# Designing a minibinder against CutA

An arginine on one helix of CutA, a bacterial divalent-cation tolerance protein, offered a binder both a positive charge to pair with and a long hydrocarbon stem to lean on. Around it lay more arginines, a leucine and stretches of accessible backbone. All structures and binding effects described here were computed, not measured.

Target sequence: MKRQGSGGTRTGQRRRAIVVLVTAASERQADRIGRALVKSELAACVNILPGARSIFRWEGKLSQEREVLLIVKSRADLFGRLAAEVKRLHSYQVPEVIAVPISHGTADYLAWIQKTTHK

Starting minibinder, 84 residues: DIFEEIGDSHLSEEERQRSQKALGELDKAMDEAEREIREAEGAGDEEALREAQRRLEEAERLYRRKSREVMRLIKERAREAAQQ

Folding the sequences together gives this model.
């Protein structure tokens, strides 16, 4: 019996590759988080991009901070554990951890994400 | 790593957040000082290099001091948990 639907099988949807965006206060924090995620197999890869300028309103004031962006490649079914690990290691009380599905990717790369992350 | 120790500790949520925030601010100060060192080296600016190195050393000292304070707190809370 086929288990696939328009978005794939239930297992396929849960294991869908995602990109998670995480913002860290510093390169040191980004490195700590990125290494932890890859070592625990919660992420296949983390790109660390320093030099982000974050502009936001906080307590009625326009604020700006220099931050570091992490681009994390992982699976949808790992997001909860991934977010918990980021929160455990982050210096912010409410860290930015948001995800989007990977709509398209080369087959070899998407397979690599599946092979490299927690079974 | 002190962040790993905090994450695995018996600290209250408030104690954990306060510790992580304080250490994170020092991480940021060290990060900024290291960037200034790279910029000064690239510019050949010896005065800027010495100033940035001094800032890094100070941030590192403060980080070590805070880490010891936090580790003492972690150990204290672990002893209290073991007695209960």
């Amino acid at each position: 019996m086929k288990r696939q639907g328009s978005g794939g099988t239930r297992t396929g949807q849960r294991r869908r590759a995602i990109v998670v965006l995480v913002t860290a206060a510093s390169e040191r924090q980004a490195d700590r988080i990125g290494r932890a995620l890859v070592k625990s197999e919660l992420a296949a890869c983390v790109n660390i991009l320093p030099g982000a300028r974050s502009i936001f309103r906080w307590e009625g004031k326009l604020s700006q901070e220099r931050e570091v962006l992490l681009i994390v490649k992982s699976r949808a079914d790992l997001f909860g554990r991934l977010a918990a690990e980021v929160k455990r290691l982050h210096s912010y009380q409410v860290p930015e951890v948001i995800a989007v599905p990977i709509s398209h990717g080369t087959a070899d790369y998407l397979a690599w994400i599946q092979k490299t992350t927690h079974k | 790593d002190i962040f790993e120790e905090i994450g695995d500790s018996h600290l209250s949520e408030e104690e954990r957040q306060r510790s992580q925030k304080a250490l994170g601010e020092l991480d940021k100060a060290m990060d900024e000082a290291e960037r200034e060192i790279r910029e000064a080296e690239g510019a050949g600016d010896e005065e800027a290099l010495r100033e940035a190195q001094r800032r890094l050393e100070e941030a590192e000292r403060l980080y070590r001091r805070k880490s010891r304070e936090v580790m003492r707190l972690i150990k204290e809370r672990a002893r209290e948990a073991a007695q209960q």

The binder met this arginine, Arg32, and its surroundings mainly through its first two helices. Each variant was built on the best design so far, the incumbent, and compared with it. Mutations always refer to the binder.

## 1. Phe3Trp

Phe3, in the first helix, rested against target Arg32, Leu89 and Ser91. With tryptophan swapped in, the design ended up a stronger predicted binder and became the incumbent. Trp3 kept the same partners, although binder Glu4 lost contact with Leu89. The larger indole ring probably covered this patch more fully.

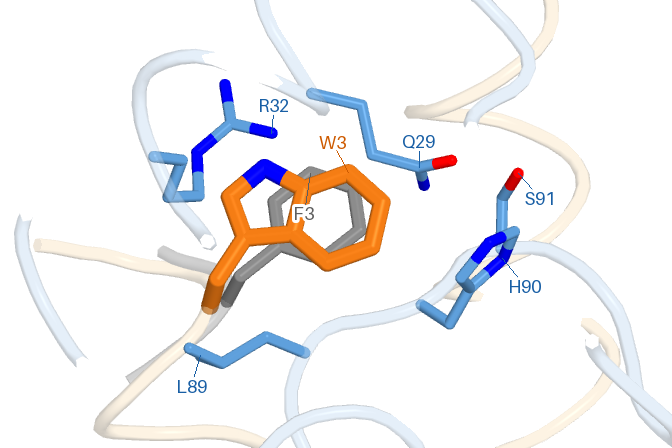
Phe3Trp beside target Arg32, Leu89 and Ser91, with the old side chain gray, the new one orange and target residues blue. Dashes in these pictures mark polar contacts in a single prediction; the text goes by what most predictions agree on, which may be fewer bonds.

## 2. Trp3Tyr

Trp3 lay across target Arg32, Leu89 and Ser91. When tyrosine was modeled there, the complex was destabilized, and tryptophan stayed. Tyr3 no longer reached Ser91, and its single ring presumably buried less surface.

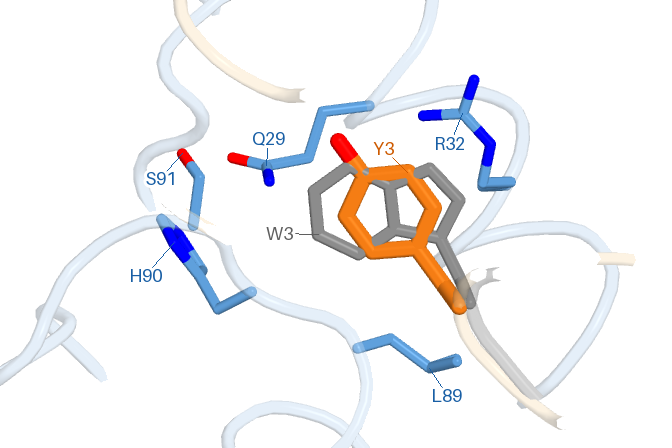
Trp3Tyr with target Arg32, Leu89 and Ser91.

## 3. Lys28Glu/Arg35Gln/Glu60Lys

In the second helix, Lys28 hydrogen-bonded to the backbone of target Ala25 and Arg66, and Arg35 leaned on Arg66 despite their like charges. Glu60, in the third helix, grazed target Arg28. With these mutations applied, predicted binding went down, and the incumbent stood.

Glu28 merely touched Ala25, Gln35 had no lasting contact, and Lys60 still grazed Arg28. A carboxylate cannot donate hydrogen bonds to backbone carbonyls as lysine can, a plausible cause that this combination did not isolate.

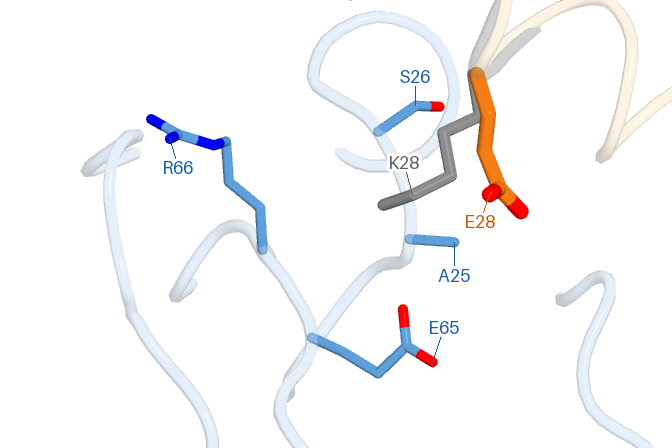
Lys28Glu with target Ala25, Ser26, Glu65 and Arg66.

## 4. Gln20Tyr

Gln20, in the second helix, hydrogen-bonded to the backbone of target Arg88. Tyrosine was evaluated in its place, and the verdict was a large predicted loss. The discarded variant had no reliable pose to inspect, but a rigid ring may have fitted poorly where a flexible side chain had reached the backbone.

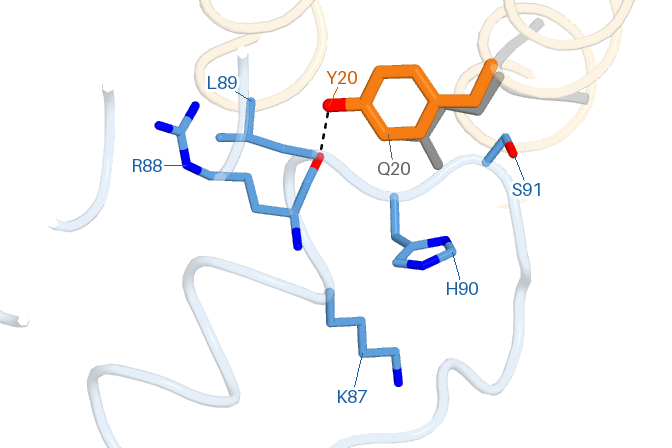
Gln20Tyr beside target Lys87, Arg88 and Leu89.

## 5. Asp27Glu

Asp27, in the second helix, lay against target Arg28 and formed a salt bridge with Arg32. With glutamate there, predicted affinity increased, giving a new incumbent. Binder Glu27 kept both interactions, while binder Asp8 lost its salt bridge to target Arg88. The extra methylene may have let the carboxylate meet Arg32 at a better angle.

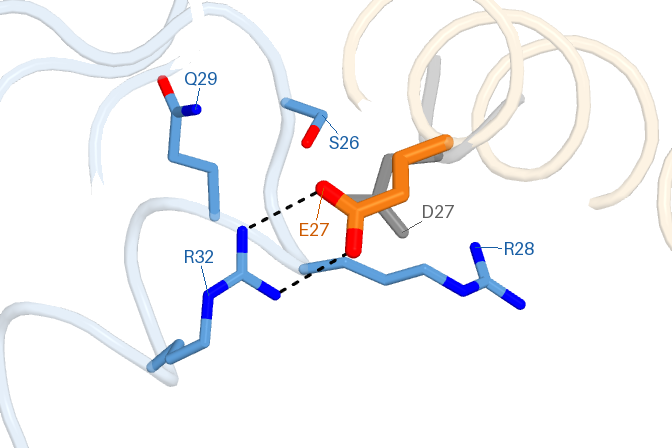
Asp27Glu with target Arg28, Gln29 and Arg32.

## 6. Gln20Glu/Lys28Gln/Glu34Thr

Gln20 and Lys28 hydrogen-bonded to the target's backbone, and Glu34, also in the second helix, paired with target Arg28. The mutations rendered the binder far less potent in the prediction and were dropped. No trustworthy pose emerged. Removing a hydrogen-bond donor at 20 and the charges at 28 and 34 could each have contributed.

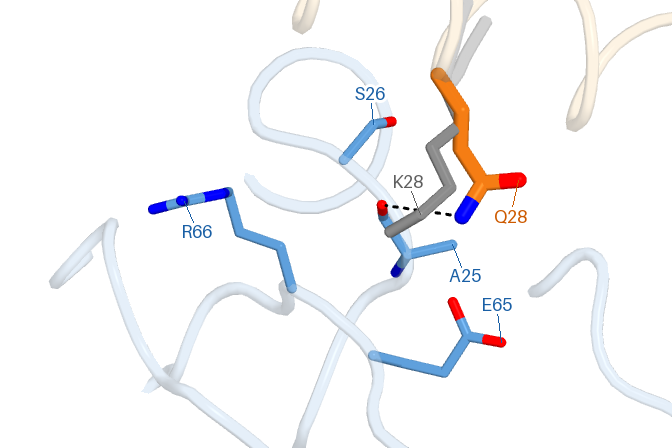
Lys28Gln beside target Ala25 and Arg66.

## 7. Trp3Tyr/Glu4Phe/Arg38Met

In this incumbent, Trp3 touched target Arg32 and Leu89, its neighbor Glu4 brushed Arg88, and Arg38, in the second helix, brushed target Glu27. Swapping in all three left a weaker predicted binder, which was set aside.

Tyr3 kept the same partners, Phe4 settled against target Ala36, Arg88 and Leu89, and Met38 held no stable contact. Binder Asp8 regained its salt bridge. Tyrosine had already hurt on its own, so it could have masked a useful Phe4.

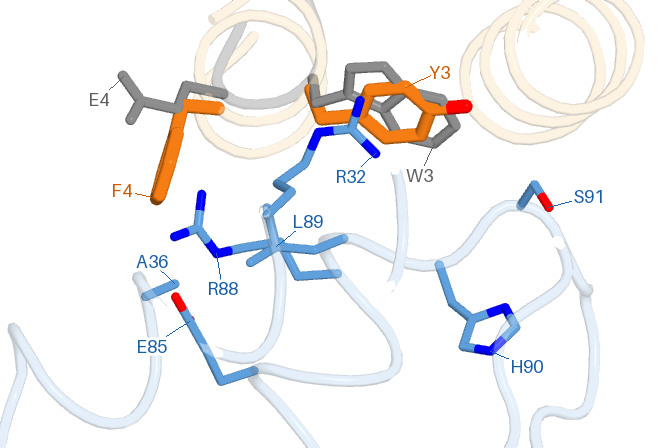
Trp3Tyr and Glu4Phe with target Arg32, Ala36, Arg88 and Leu89.

## 8. Gln20Ile/Lys28Glu/Met30Ile

Besides the backbone-binding Gln20 and Lys28, this variant changed Met30, which lay against target Arg28 from the second helix. When it was modeled, the complex was greatly destabilized, and nothing was carried forward. The pose was uncertain, but neither isoleucine nor glutamate could have donated the original side-chain hydrogen bonds. The part played by Ile30 remained unknown.

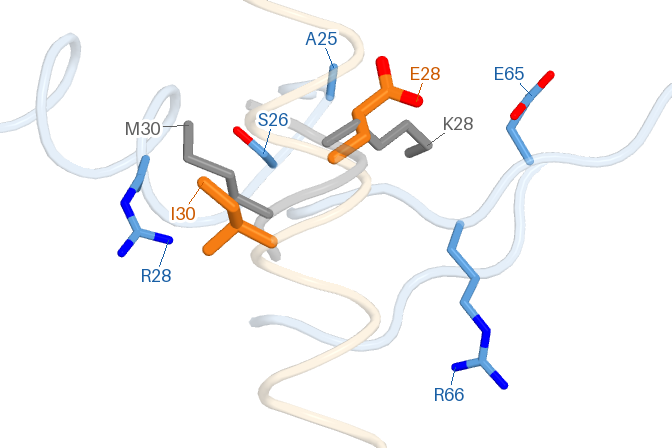
Lys28Glu and Met30Ile with target Ala25, Arg28 and Arg66.

## 9. Trp3Phe

Trp3 still rested on target Arg32 and Leu89. With the original phenylalanine restored, predicted binding went down, so tryptophan remained. Yet Phe3 reached Ser91 as well, and binder Asp8 and Gln17 gained polar bonds to target Arg88 and Gln93. The contacts did not explain the loss, though ring size fitted every result at position 3.

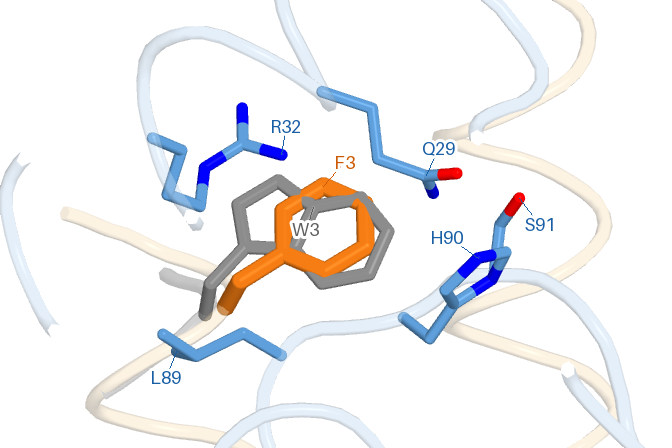
Trp3Phe with target Arg32, Leu89 and Ser91.

## 10. Glu60Lys

Glu60 had no persistent contact with the target in this incumbent. The predicted verdict on reversing its charge was neutral, and the mutation was not kept. Lys60 also stayed clear of the target, which suggested that the loss in variant 3 came from position 28, position 35 or both.

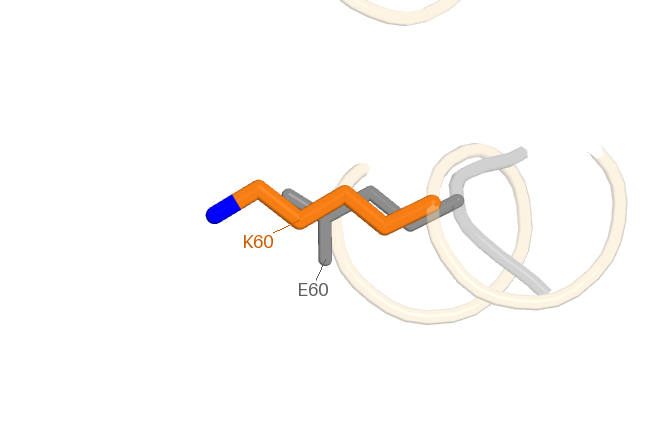
Glu60Lys, with no target residue close enough to be drawn.

## 11. Glu4Phe/Gln20Lys/Ser67Ala

Glu4 skimmed target Arg88, Gln20 bonded to that residue's backbone, and Ser67, in the third helix, made no regular contact. With these mutations, predicted affinity increased, and all three entered the incumbent.

Phe4 packed against target Arg32, Ala36 and Leu89, and Lys20 hydrogen-bonded to the backbone of both Lys87 and Arg88. Ala67 stayed off the interface, while binder Asp1 and Asp8 gained salt bridges to Arg32 and Arg88. Phe4 plausibly extended the nonpolar cover, and lysine suits the carbonyls near the end of a helix, but no mutation could be credited individually.

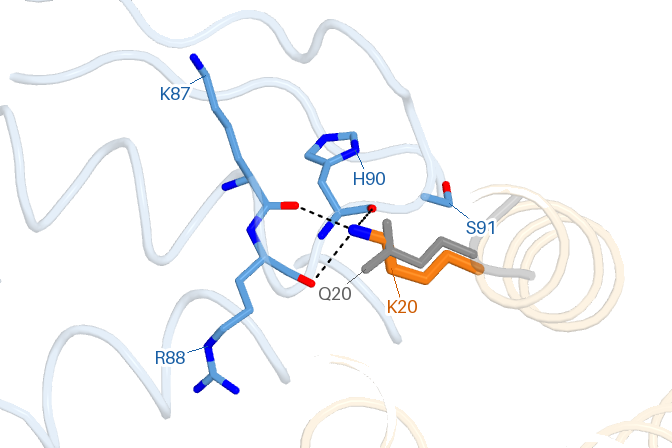
Gln20Lys with target Lys87, Arg88, His90 and Ser91.

## 12. Tyr63Gly

Tyr63, in the third helix, only just reached target Arg32. Glycine made the binder less potent in the prediction and was rejected. Gly63 had no steady contact, and binder Phe4 lost touch with Arg32. The tyrosine may have supported the interface from behind, or glycine may have loosened the helix.

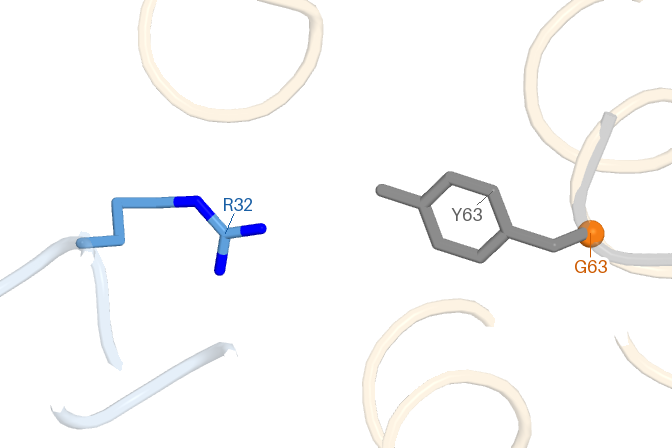
Tyr63Gly with target Arg32.

## 13. Glu27Gln

Binder Glu27 lay against target Arg28 and paired with Arg32. Swapping in glutamine gave a weaker predicted binder, so glutamate stayed. Gln27 still touched Arg28, but the salt bridge became a hydrogen bond, and binder Asp1 and Phe4 lost their contacts with Arg32. Since the two side chains are similar in shape, the missing charge was the likely cause.

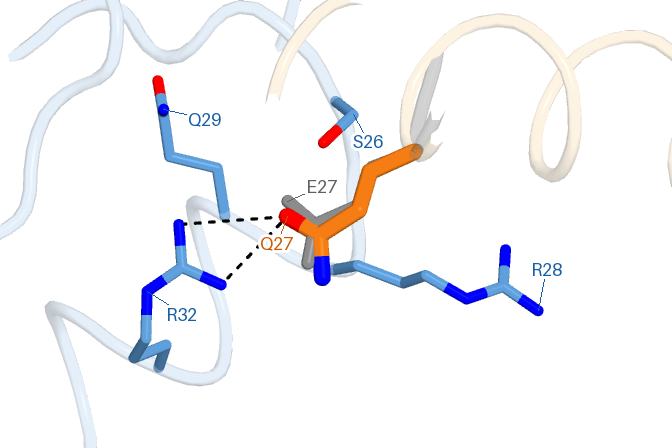
Glu27Gln with target Arg28, Gln29 and Arg32.

## 14. Asp1Glu/Asp8Trp/Tyr63Leu

Asp1, at the N-terminus, formed a salt bridge with target Arg32, and Asp8, in the first helix, formed one with Arg88. Tyr63 grazed Arg32. When these mutations were modeled, the complex was severely destabilized, and the incumbent stood. Without a credible pose, the cause stayed open: bulk replacing charge at 8, a lost ring at 63, or a longer acid at 1.

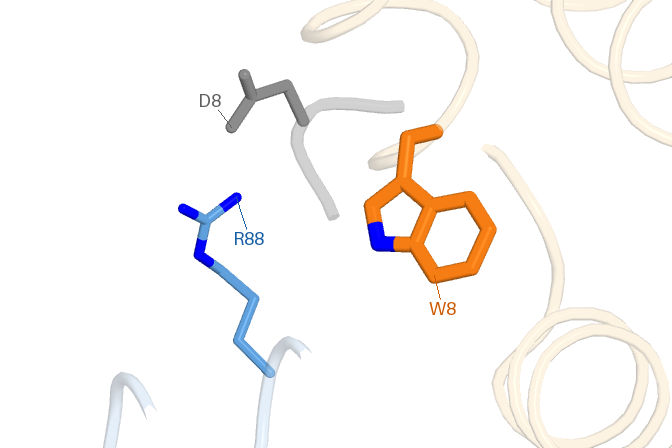
Asp8Trp near target Arg88, with the variant laid onto the earlier design's pose.

## 15. Asp31Arg

Asp31, in the second helix, nestled against target Ser26 and Glu27. It hydrogen-bonded to that glutamate's backbone despite their like charges, and paired with target Arg28. With arginine applied, predicted binding fell sharply, and aspartate was retained. No dependable pose resulted. Arginine might have suited target Glu27, but probably sacrificed the backbone bond and repelled Arg28.

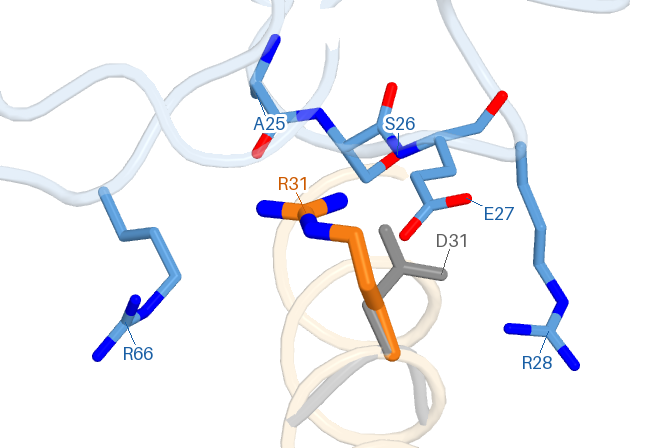
Asp31Arg near target Ser26, Glu27 and Arg28, with the variant laid onto the earlier design's pose.

## 16. Glu27Trp

Binder Glu27 still touched target Arg28 and bridged to Arg32. The predicted verdict on tryptophan was a large loss, and it was not adopted. Trp27 packed against target Arg28, Gln29 and Arg32, but the salt bridge was gone and binder Trp3 lost contact with Arg32. Added surface apparently could not replace the charge, and the bulk may have disturbed neighboring packing.

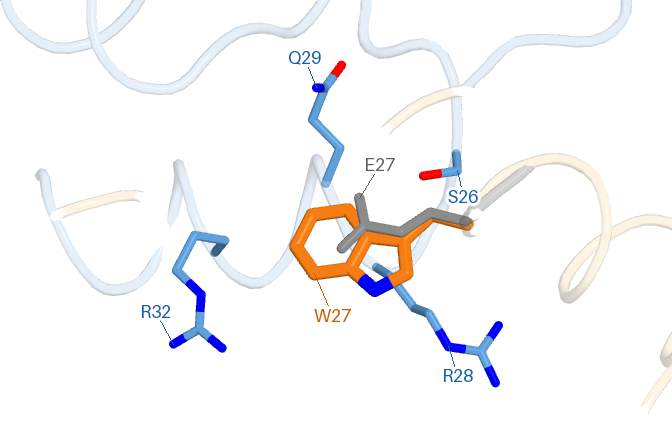
Glu27Trp with target Arg28, Gln29 and Arg32.

## What CutA asks of a binder

The best design was variant 11, carrying Phe3Trp/Glu4Phe/Gln20Lys/Asp27Glu/Ser67Ala. It was predicted to bind far better than the starting design, with a confidently modeled interface.

Final sequence: DIWFEIGDSHLSEEERQRSKKALGELEKAMDEAEREIREAEGAGDEEALREAQRRLEEAERLYRRKAREVMRLIKERAREAAQQ

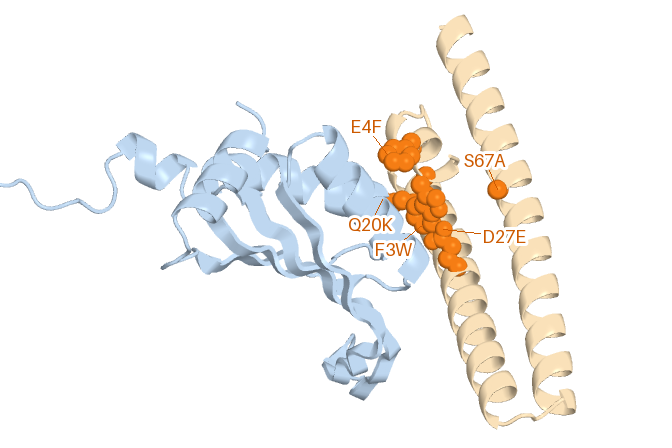
The final complex, with the target pale blue, the binder pale orange and side chains that differ from the start as orange spheres.

The predictions favored aromatic cover over target Arg32 and Leu89, with acids facing the arginines. Single mutations gave the firmest evidence: tryptophan at binder position 3, glutamate at 27 to pair with Arg32, and aspartate rather than arginine at 31 beside target Arg28. Tyr63 also seemed worth keeping despite its slight contact.

Less directly, they favored phenylalanine at 4 and flexible hydrogen-bond donors at 20 and 28 to reach the target's backbone, both lysine in the best design. Asp1, Asp8, Met30 and Glu34 also met the target's arginines but were never changed alone.

They argued against smaller rings at 3, a bulky ring at 20, neutral side chains at 27, arginine at 31 and glycine at 63.